Scientist: A tyrosine sits on a strand beside a helix rich in hydrophobic residues. It belongs to our target, a KTSC domain-containing protein from Agrilactobacillus composti.

Target sequence: MIQLIELKLLSQSGNIVTYEFIVESEQRGQVQYNFESGQYRVEQQTITKYPTSYLVHLIAKLAEFSNLNQFPNSYTIAWY

Starting nanobody, numbered sequentially like the target: QVQLQESGGGLVQAGGSLRLSCAASGRTHIIQRVGWFRQAPGKEREFVAAVNLRDGTTYYADSVKGRFTISRDNAKNTVFLQMNSLKPEDTAVYYCAGSLIDLGPDNEDDYIYWGKGTQVTVSS

Backbone model:
């Protein structure tokens, strides 16, 4: 069974990127990620309704974007 | 992005002590928590201890409370596991692991980065 998080870039300012996310095409939220410190803030705590692996994959993908210095306007995270 | 390397394993008599080190390299600033896990042959890997790198909160499995101490040297990007009063039951490969989130300190599925492990053998 494939799990999904869809991302849409909302803004980037300084060291903070903000994405809207949609978990399983059901629950929407926003995440701010500081790629200098690794700290994050999830607005509208909808992702906590899911197993912690969803948060793990969300944050890991944002860390990957920062490592590549490429923040796509949209992206779909998928895993088993 | 992050590499973890354990050291300090070896052979020790029951009642002895060892100190394990977990050195982090690469983009270490993104790691929010470091944990230690261990696996004996033929057994499931189990949680040992963890430390939140931001606020210093520590967590221990019941089987090691009072005998093991986890700590961090901020300047060296290194986490230590001091193991005292070692027992034959502590014999295992010990892994350090890193997580990008600060939830579920004992849930190995929340840890993304893993070292290759270091063998600890406690003889009676």
């Amino acid at each position: 069974m494939i799990q999904l998080i869809e991302l849409k870039l909302l803004s980037q300012s300084g060291n903070i990127v903000t994405y809207e996310f949609i978990v399983e095409s059901e629950q929407r939220g926003q995440v701010q990620y500081n790629f200098e410190s690794g700290q994050y803030r999830v607005e509208q705590q909808t992702i906590t309704k899911y197993p912690t692996s969803y948060l793990v994959h969300l944050i890991a993908k944002l860390a990957e974007f920062s490592n590549l210095n490429q923040f796509p306007n949209s992206y779909t995270i998928a895993w088993y | 992005q992050v590499q973890l390397q354990e050291s300090g394993g070896g052979l020790v008599q029951a009642g002895g002590s060892l100190r394990l080190s977990c050195a982090a390299s690469g983009r270490t600033h993104i790691i929010q928590r470091v944990g230690w896990f261990r696996q004996a042959p033929g057994k499931e890997r189990e949680f040992v201890a963890a430390v939140n790198l931001r606020d210093g909160t520590t967590y221990y499995a019941d089987s090691v409370k009072g005998r093991f101490t986890i700590s961090r040297d901020n300047a060296k990007n290194t986490v230590f596991l001091q193991m005292n009063s070692l027992k034959p039951e502590d014999t295992a490969v010990y892994y350090c692991a890193g997580s990008l989130i600060d939830l579920g300190p004992d849930n190995e599925d929340d840890y993304i980065y893993w070292g290759k492990g270091t063998q600890v053998t406690v003889s009676s």

Where do they meet?

Colleague: Every structure and outcome here is a prediction, with no binding measurements behind it. The nanobody's CDR3 loop covers that tyrosine, Y40, and the target's helical T52, L55, V56, I59 and A60. CDR1 reaches the target's E36, S37 and G38, plus A63, S66 and N67 farther along the helix, while CDR2 meets Q39.

Scientist: Take I101→L with D102→N in CDR3. I101 rests against the target's Y40, L55, V56 and I59; D102 grazes Y40. Is the variant or the starting design predicted to bind more tightly?

Colleague: The starting design, by far. The variant has no reliable docked structure. Leucine branches farther from the backbone than isoleucine and may fit poorly, though N102 could also be responsible.

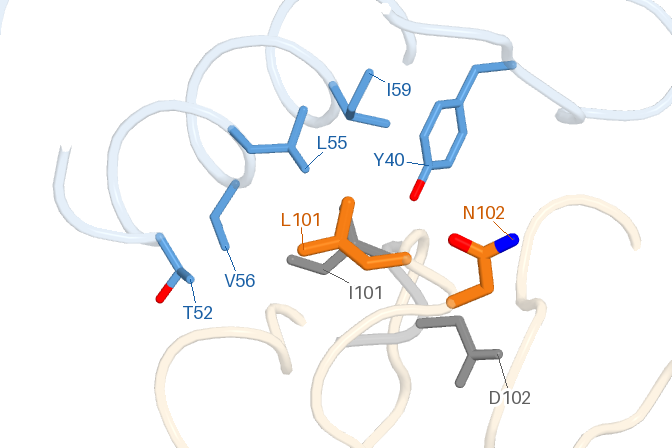
I101→L and D102→N near the target's Y40, L55, V56 and I59, with old side chains gray, new ones orange and target residues blue. Only one of the repeated predictions is pictured each time, with dashes for its possible hydrogen bonds; only those that persist from model to model count as bonds in the text.

Scientist: H29→S in CDR1 comes with I112→V in CDR3. H29 lies against the target's E36 and S37, and I112 against V56. Does this sacrifice predicted strength?

Colleague: No, it improves, making this the best design so far. S29 hydrogen-bonds to E36's backbone, while V112 only brushes V56. The binder's R27 and R54 gain bonds to the backbone of F35 and S37, respectively. The loops may settle closer, but neither replacement can be credited alone.

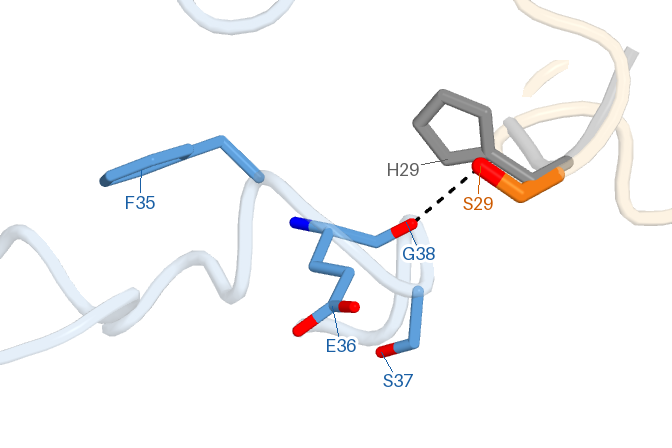
H29→S beside the target's F35, E36, S37 and G38.

Scientist: Binder Q32 hydrogen-bonds to the target's G38 backbone, and L103 touches its L55. What's the verdict on Q32→L with L103→W?

Colleague: Unfavourable: predicted binding is far weaker, with no dependable placement. Leucine's side chain cannot make glutamine's bond, and tryptophan may crowd the helix.

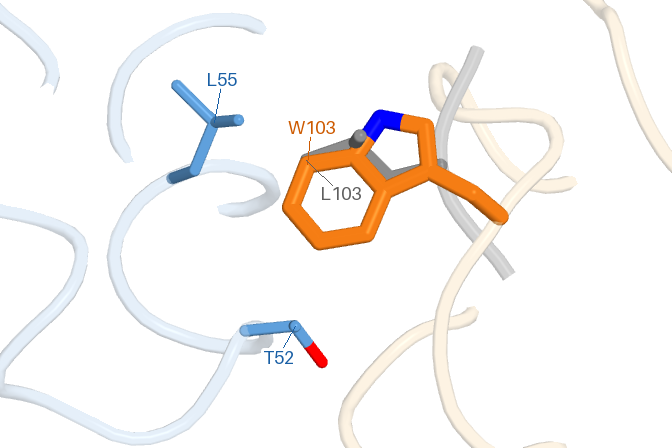
L103→W near the target's T52 and L55.

Scientist: Consider I101→A, D110→N and V112→F. I101 occupies the target's hydrophobic patch, D110 bonds to T52 and touches V56, and V112 skims V56. Which should bind more tightly, this or the best design so far?

Colleague: The best design so far, by a wide margin. The variant's position is uncertain. Alanine probably leaves the patch underfilled, although the lost charge or added ring could matter too.

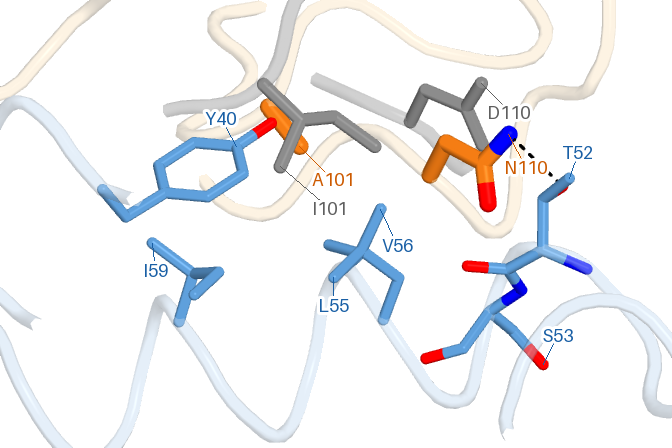
I101→A and D110→N by the target's Y40, T52, V56 and I59.

Scientist: Do S29→Y and D102→G cost predicted strength? S29 bonds to the target's E36 backbone, and D102 just reaches Y40.

Colleague: Yes, a great deal, and no convincing complex emerges. Tyrosine may be too large beside the target's loop, or glycine may leave CDR3 too flexible.

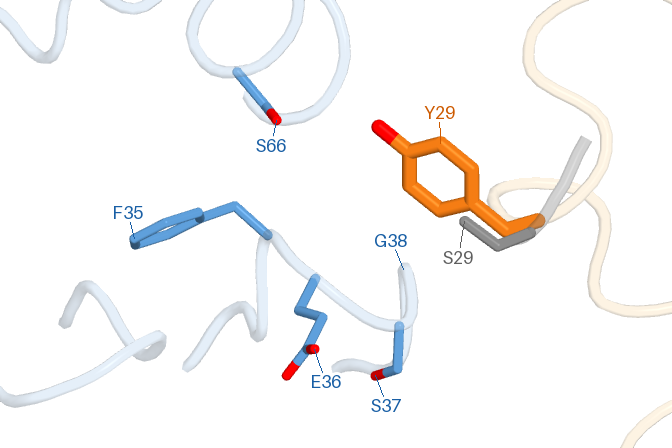
S29→Y near the target's F35, E36 and S37.

Scientist: What about S29→H with Q32→R, where the old residues bond to the target's backbone at E36 and G38?

Colleague: Neutral. Predicted binding is about unchanged, so neither is kept. H29 bonds to F35's backbone and touches E36. R32 retains the G38 bond, adds one to Q39 and lies against Q39 and Y40, while binder D102's backbone bonds to Y40. Extra contacts don't guarantee a gain.

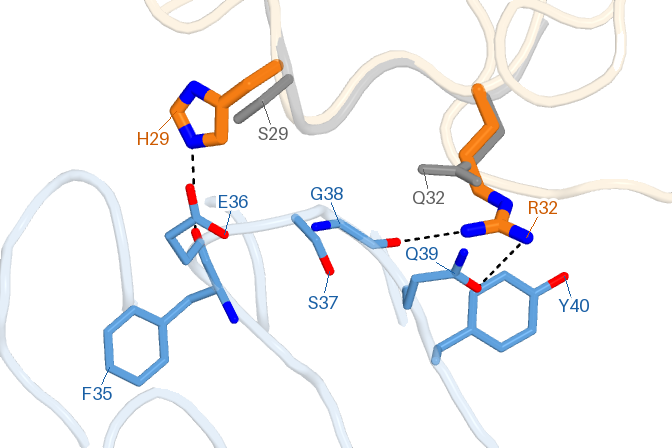
S29→H and Q32→R along the target's F35 to Y40.

Scientist: Compare I101→N plus L103→I with the best design so far. I101 sits between the target's Y40 and helix, and L103 meets L55. Which is expected to hold more tightly?

Colleague: The best design so far, by a long way; the variant cannot be placed with confidence. Burying a polar amide among hydrophobic side chains is probably costly, though I103's share is unknown.

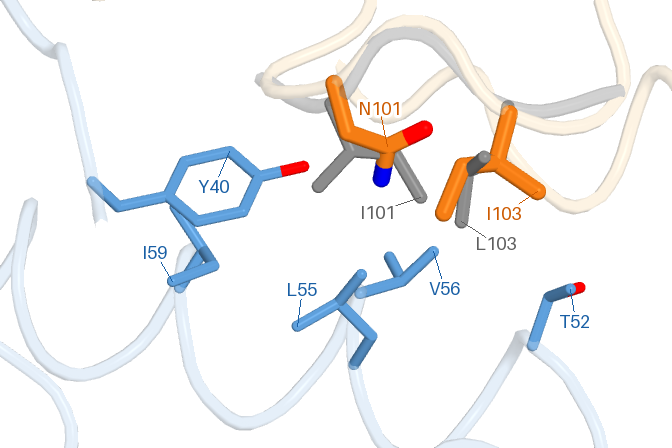
I101→N and L103→I laid onto the earlier design's pose, near the target's Y40, L55, V56 and I59.

Scientist: Is predicted strength lost with I101→Y and D110→R? I101 contacts that same patch, and D110 the target's T52 and V56.

Colleague: Yes, severely, again without a trustworthy arrangement. Both side chains grow considerably, and there may be no room against the helix.

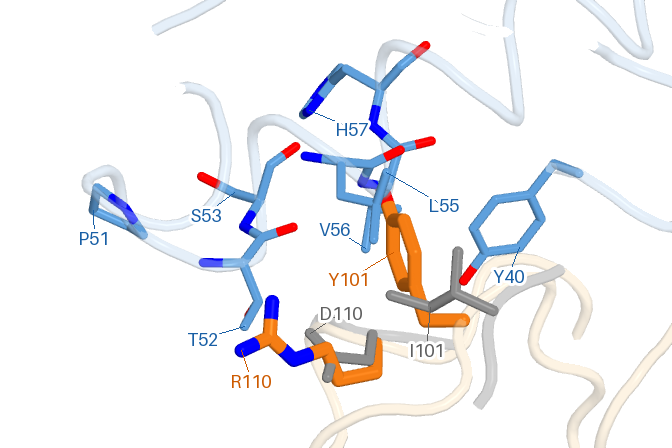
I101→Y and D110→R laid onto the earlier design's pose, by the target's Y40, T52, L55 and V56.

Scientist: In CDR3, L100 leans on the target's I59 and A60, and D110 bonds to T52. How do L100→H and D110→K fare?

Colleague: Poorly, with much weaker modelled binding. H100 keeps leucine's partners, but K110 loses the T52 bond and hardly reaches V56. Binder R27 swaps its A63 bond for N67, Q32 gains one to S37, R54 loses its own there, and I30 leaves G38. The lost T52 bond and a more polar residue at 100 are both plausible causes.

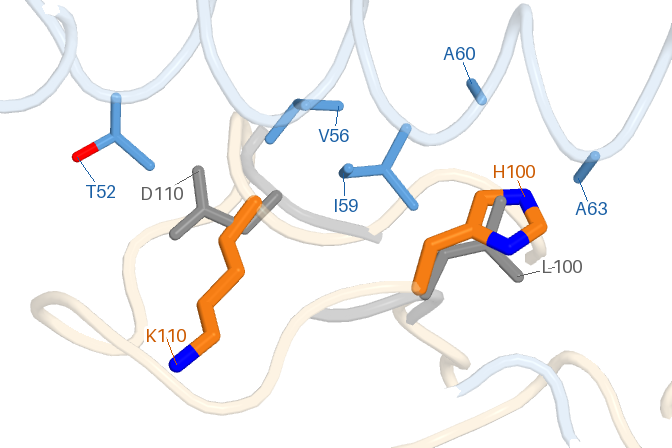
L100→H and D110→K facing the target's T52, V56, I59 and A60.

Scientist: Now I101→V, D102→V and G104→D. I101 fills the target's patch, D102 grazes Y40, and G104 has no lasting contact. Does the prediction prefer this or the best design so far?

Colleague: This variant, and all three replacements carry forward. V101 still meets Y40, V56 and I59, V102's backbone bonds to Y40, and D104 brushes T52. Binder Q32 gains a bond to S37's backbone, and L103 reaches T52. Valine shares isoleucine's branching next to the backbone, which may preserve the fit and stiffen the loop, but the credit cannot be divided.

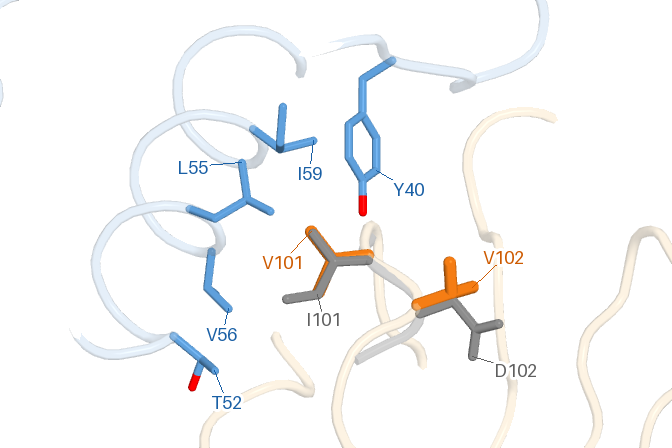
I101→V and D102→V by the target's Y40, V56 and I59.

Scientist: S29 bonds to the target's E36 backbone; CDR2's R54 bonds to S37's backbone and touches S37 and Q39. Do S29→K and R54→Y give up predicted strength?

Colleague: Yes, it falls. K29 forms a salt bridge with E36, but Y54 scarcely meets Q39. An exposed charge pair may not repay the lost backbone bonds.

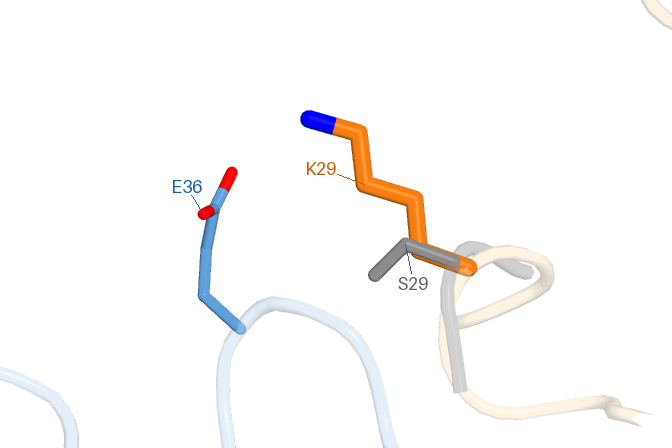
S29→K beside the target's E36.

Scientist: What's the verdict on S29→N, R54→Y and D110→L, whose old residues bond to the target's E36, S37 and T52, respectively?

Colleague: Unfavourable. Computed binding is far weaker, and the docking is unreliable. Y54 appears in the previous step's smaller loss too, so N29 or L110 may add harm; leucine has no polar group to offer T52.

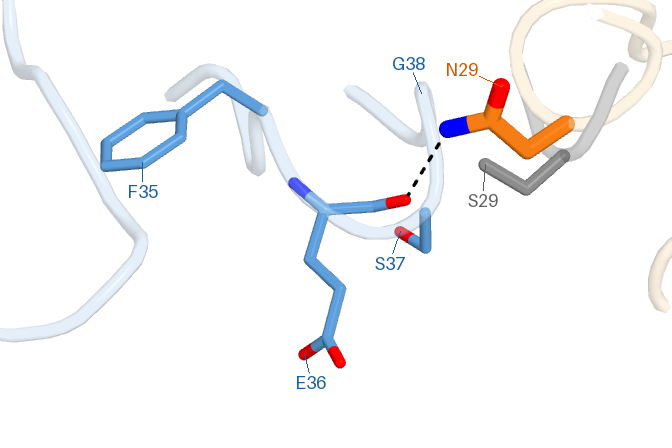
S29→N near the target's F35, E36 and S37.

Scientist: Weigh L103→E with D110→T against the best design so far. L103 contacts the target's T52 and L55, and D110 its T52 and V56. Which has the tighter predicted binding?

Colleague: The variant, so both are kept. E103 hydrogen-bonds to Y40 while still lying against L55. T110 rests on T52 and V56, and binder D104 now bonds to T52. R27's contact with N67 and L100's with I59 fade. Glutamate may suit this edge by pairing a nonpolar stem with a polar tip, though its effect isn't isolated.

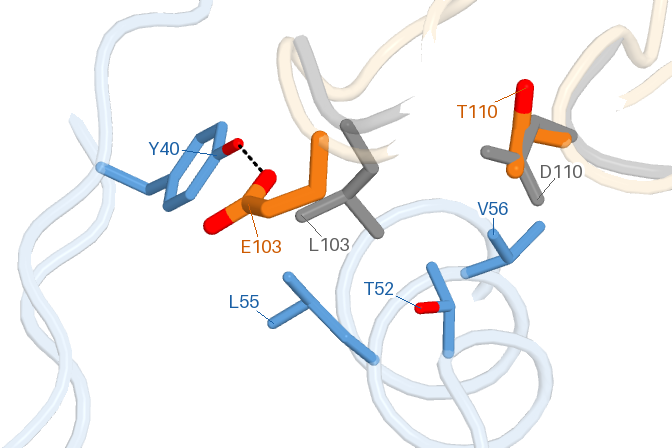
L103→E and D110→T near the target's Y40, T52, L55 and V56.

Scientist: CDR1's I30 touches the target's G38, and T110 its T52 and V56. Do I30→V and T110→A sacrifice expected strength?

Colleague: Yes, it declines. V30 only skims Y33, G38 and A63, and A110 skims threonine's partners, although binder Q32 picks up Q39. Trimming both side chains probably loosens the fit.

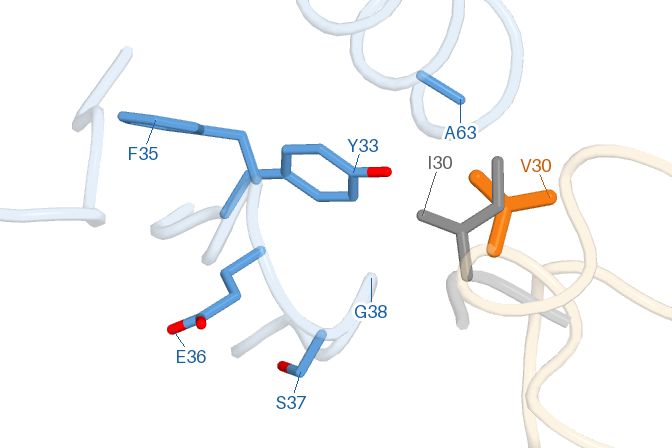
I30→V near the target's Y33, G38 and A63.

Scientist: Binder L100 sits on the target's A60, and E103 bonds to Y40 and touches L55. What's the verdict on L100→E with E103→R?

Colleague: Unfavourable, with a large predicted loss. E100 stays on A60. R103 gives up Y40, bonding to T52 and touching T48 and L55, and binder I30 leaves G38. A charge against nonpolar A60 may be costly, as may losing the Y40 bond.

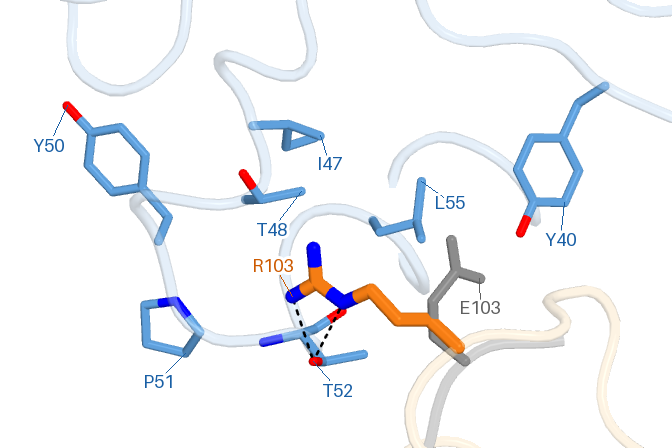
E103→R among the target's Y40, T48, T52 and L55.

Scientist: And R54→S with L100→E, where R54 touches the target's Q39 and L100 its A60? Does this or the best design so far look tighter?

Colleague: The best design so far is predicted to be much tighter. S54 hardly reaches Q39, and E100 remains on A60. Binder I30 again leaves G38, while R27 meets N67 and Q32 meets Q39. Both variants with E100 fall sharply, which suggests the charge is unwelcome without isolating it.

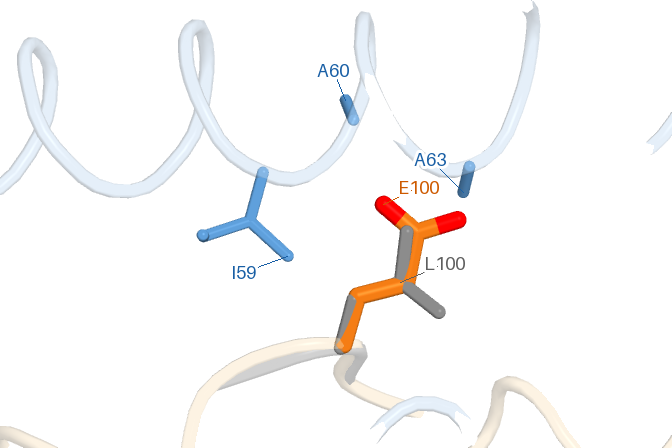
L100→E facing the target's I59, A60 and A63.

Scientist: V102's backbone bonds to the target's Y40, and CDR3's N107 makes no persistent contact. Do V102→I and N107→D cost predicted strength?

Colleague: No, it is about preserved, and neither is adopted. I102 keeps the bond, D107 stays clear of the target, and binder L100 regains I59. A backbone bond is presumably indifferent to so similar a side chain.

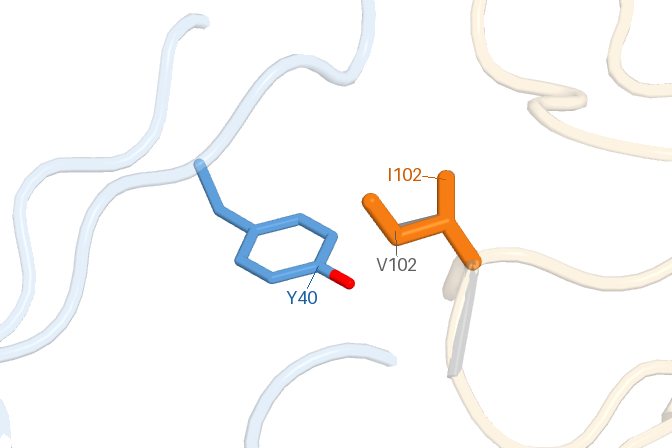
V102→I beside the target's Y40.

Scientist: Which design is best overall?

Colleague: The one carrying H29→S, I101→V, D102→V, L103→E, G104→D, D110→T and I112→V. It is predicted to bind far better than the start, with a confidently modelled interface.

Final sequence: QVQLQESGGGLVQAGGSLRLSCAASGRTSIIQRVGWFRQAPGKEREFVAAVNLRDGTTYYADSVKGRFTISRDNAKNTVFLQMNSLKPEDTAVYYCAGSLVVEDPDNEDTYVYWGKGTQVTVSS

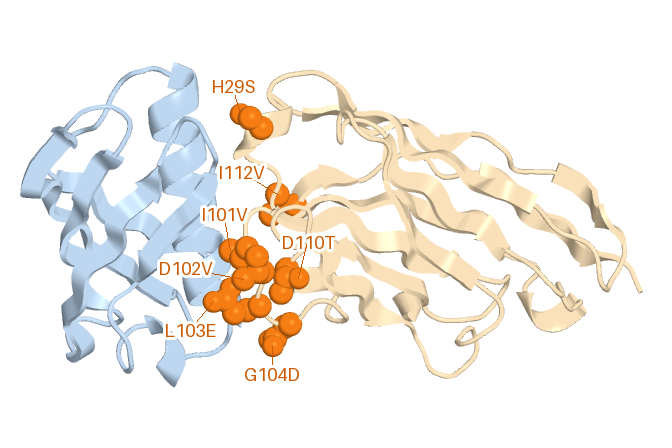
The final complex, with the target pale blue, the binder pale orange and side chains differing from the start as orange spheres.

Scientist: So what does this target want?

Colleague: The predictions favour a compact, branched hydrophobic residue at binder position 101 against the target's Y40, L55, V56 and I59, and leucine at 100 over A60. Around that core they favour valine or isoleucine at 102 with its backbone bonded to Y40, glutamate at 103 reaching Y40, aspartate at 104 bonded to T52, and threonine at 110 against T52 and V56.

In CDR1 they favour hydrogen-bond donors at 27, 29 and 32 for the target's backbone from F35 to G38, with R27 also holding A63 and S66. They also favour keeping I30 on G38 and CDR2's R54 on Q39.

They argue against polar, tiny, bulky or differently branched residues at 101, polar or charged ones at 100, long positive side chains at 103 or 110, and trimming 30, 54 or 110. Because replacements always come in groups, each preference remains an inference.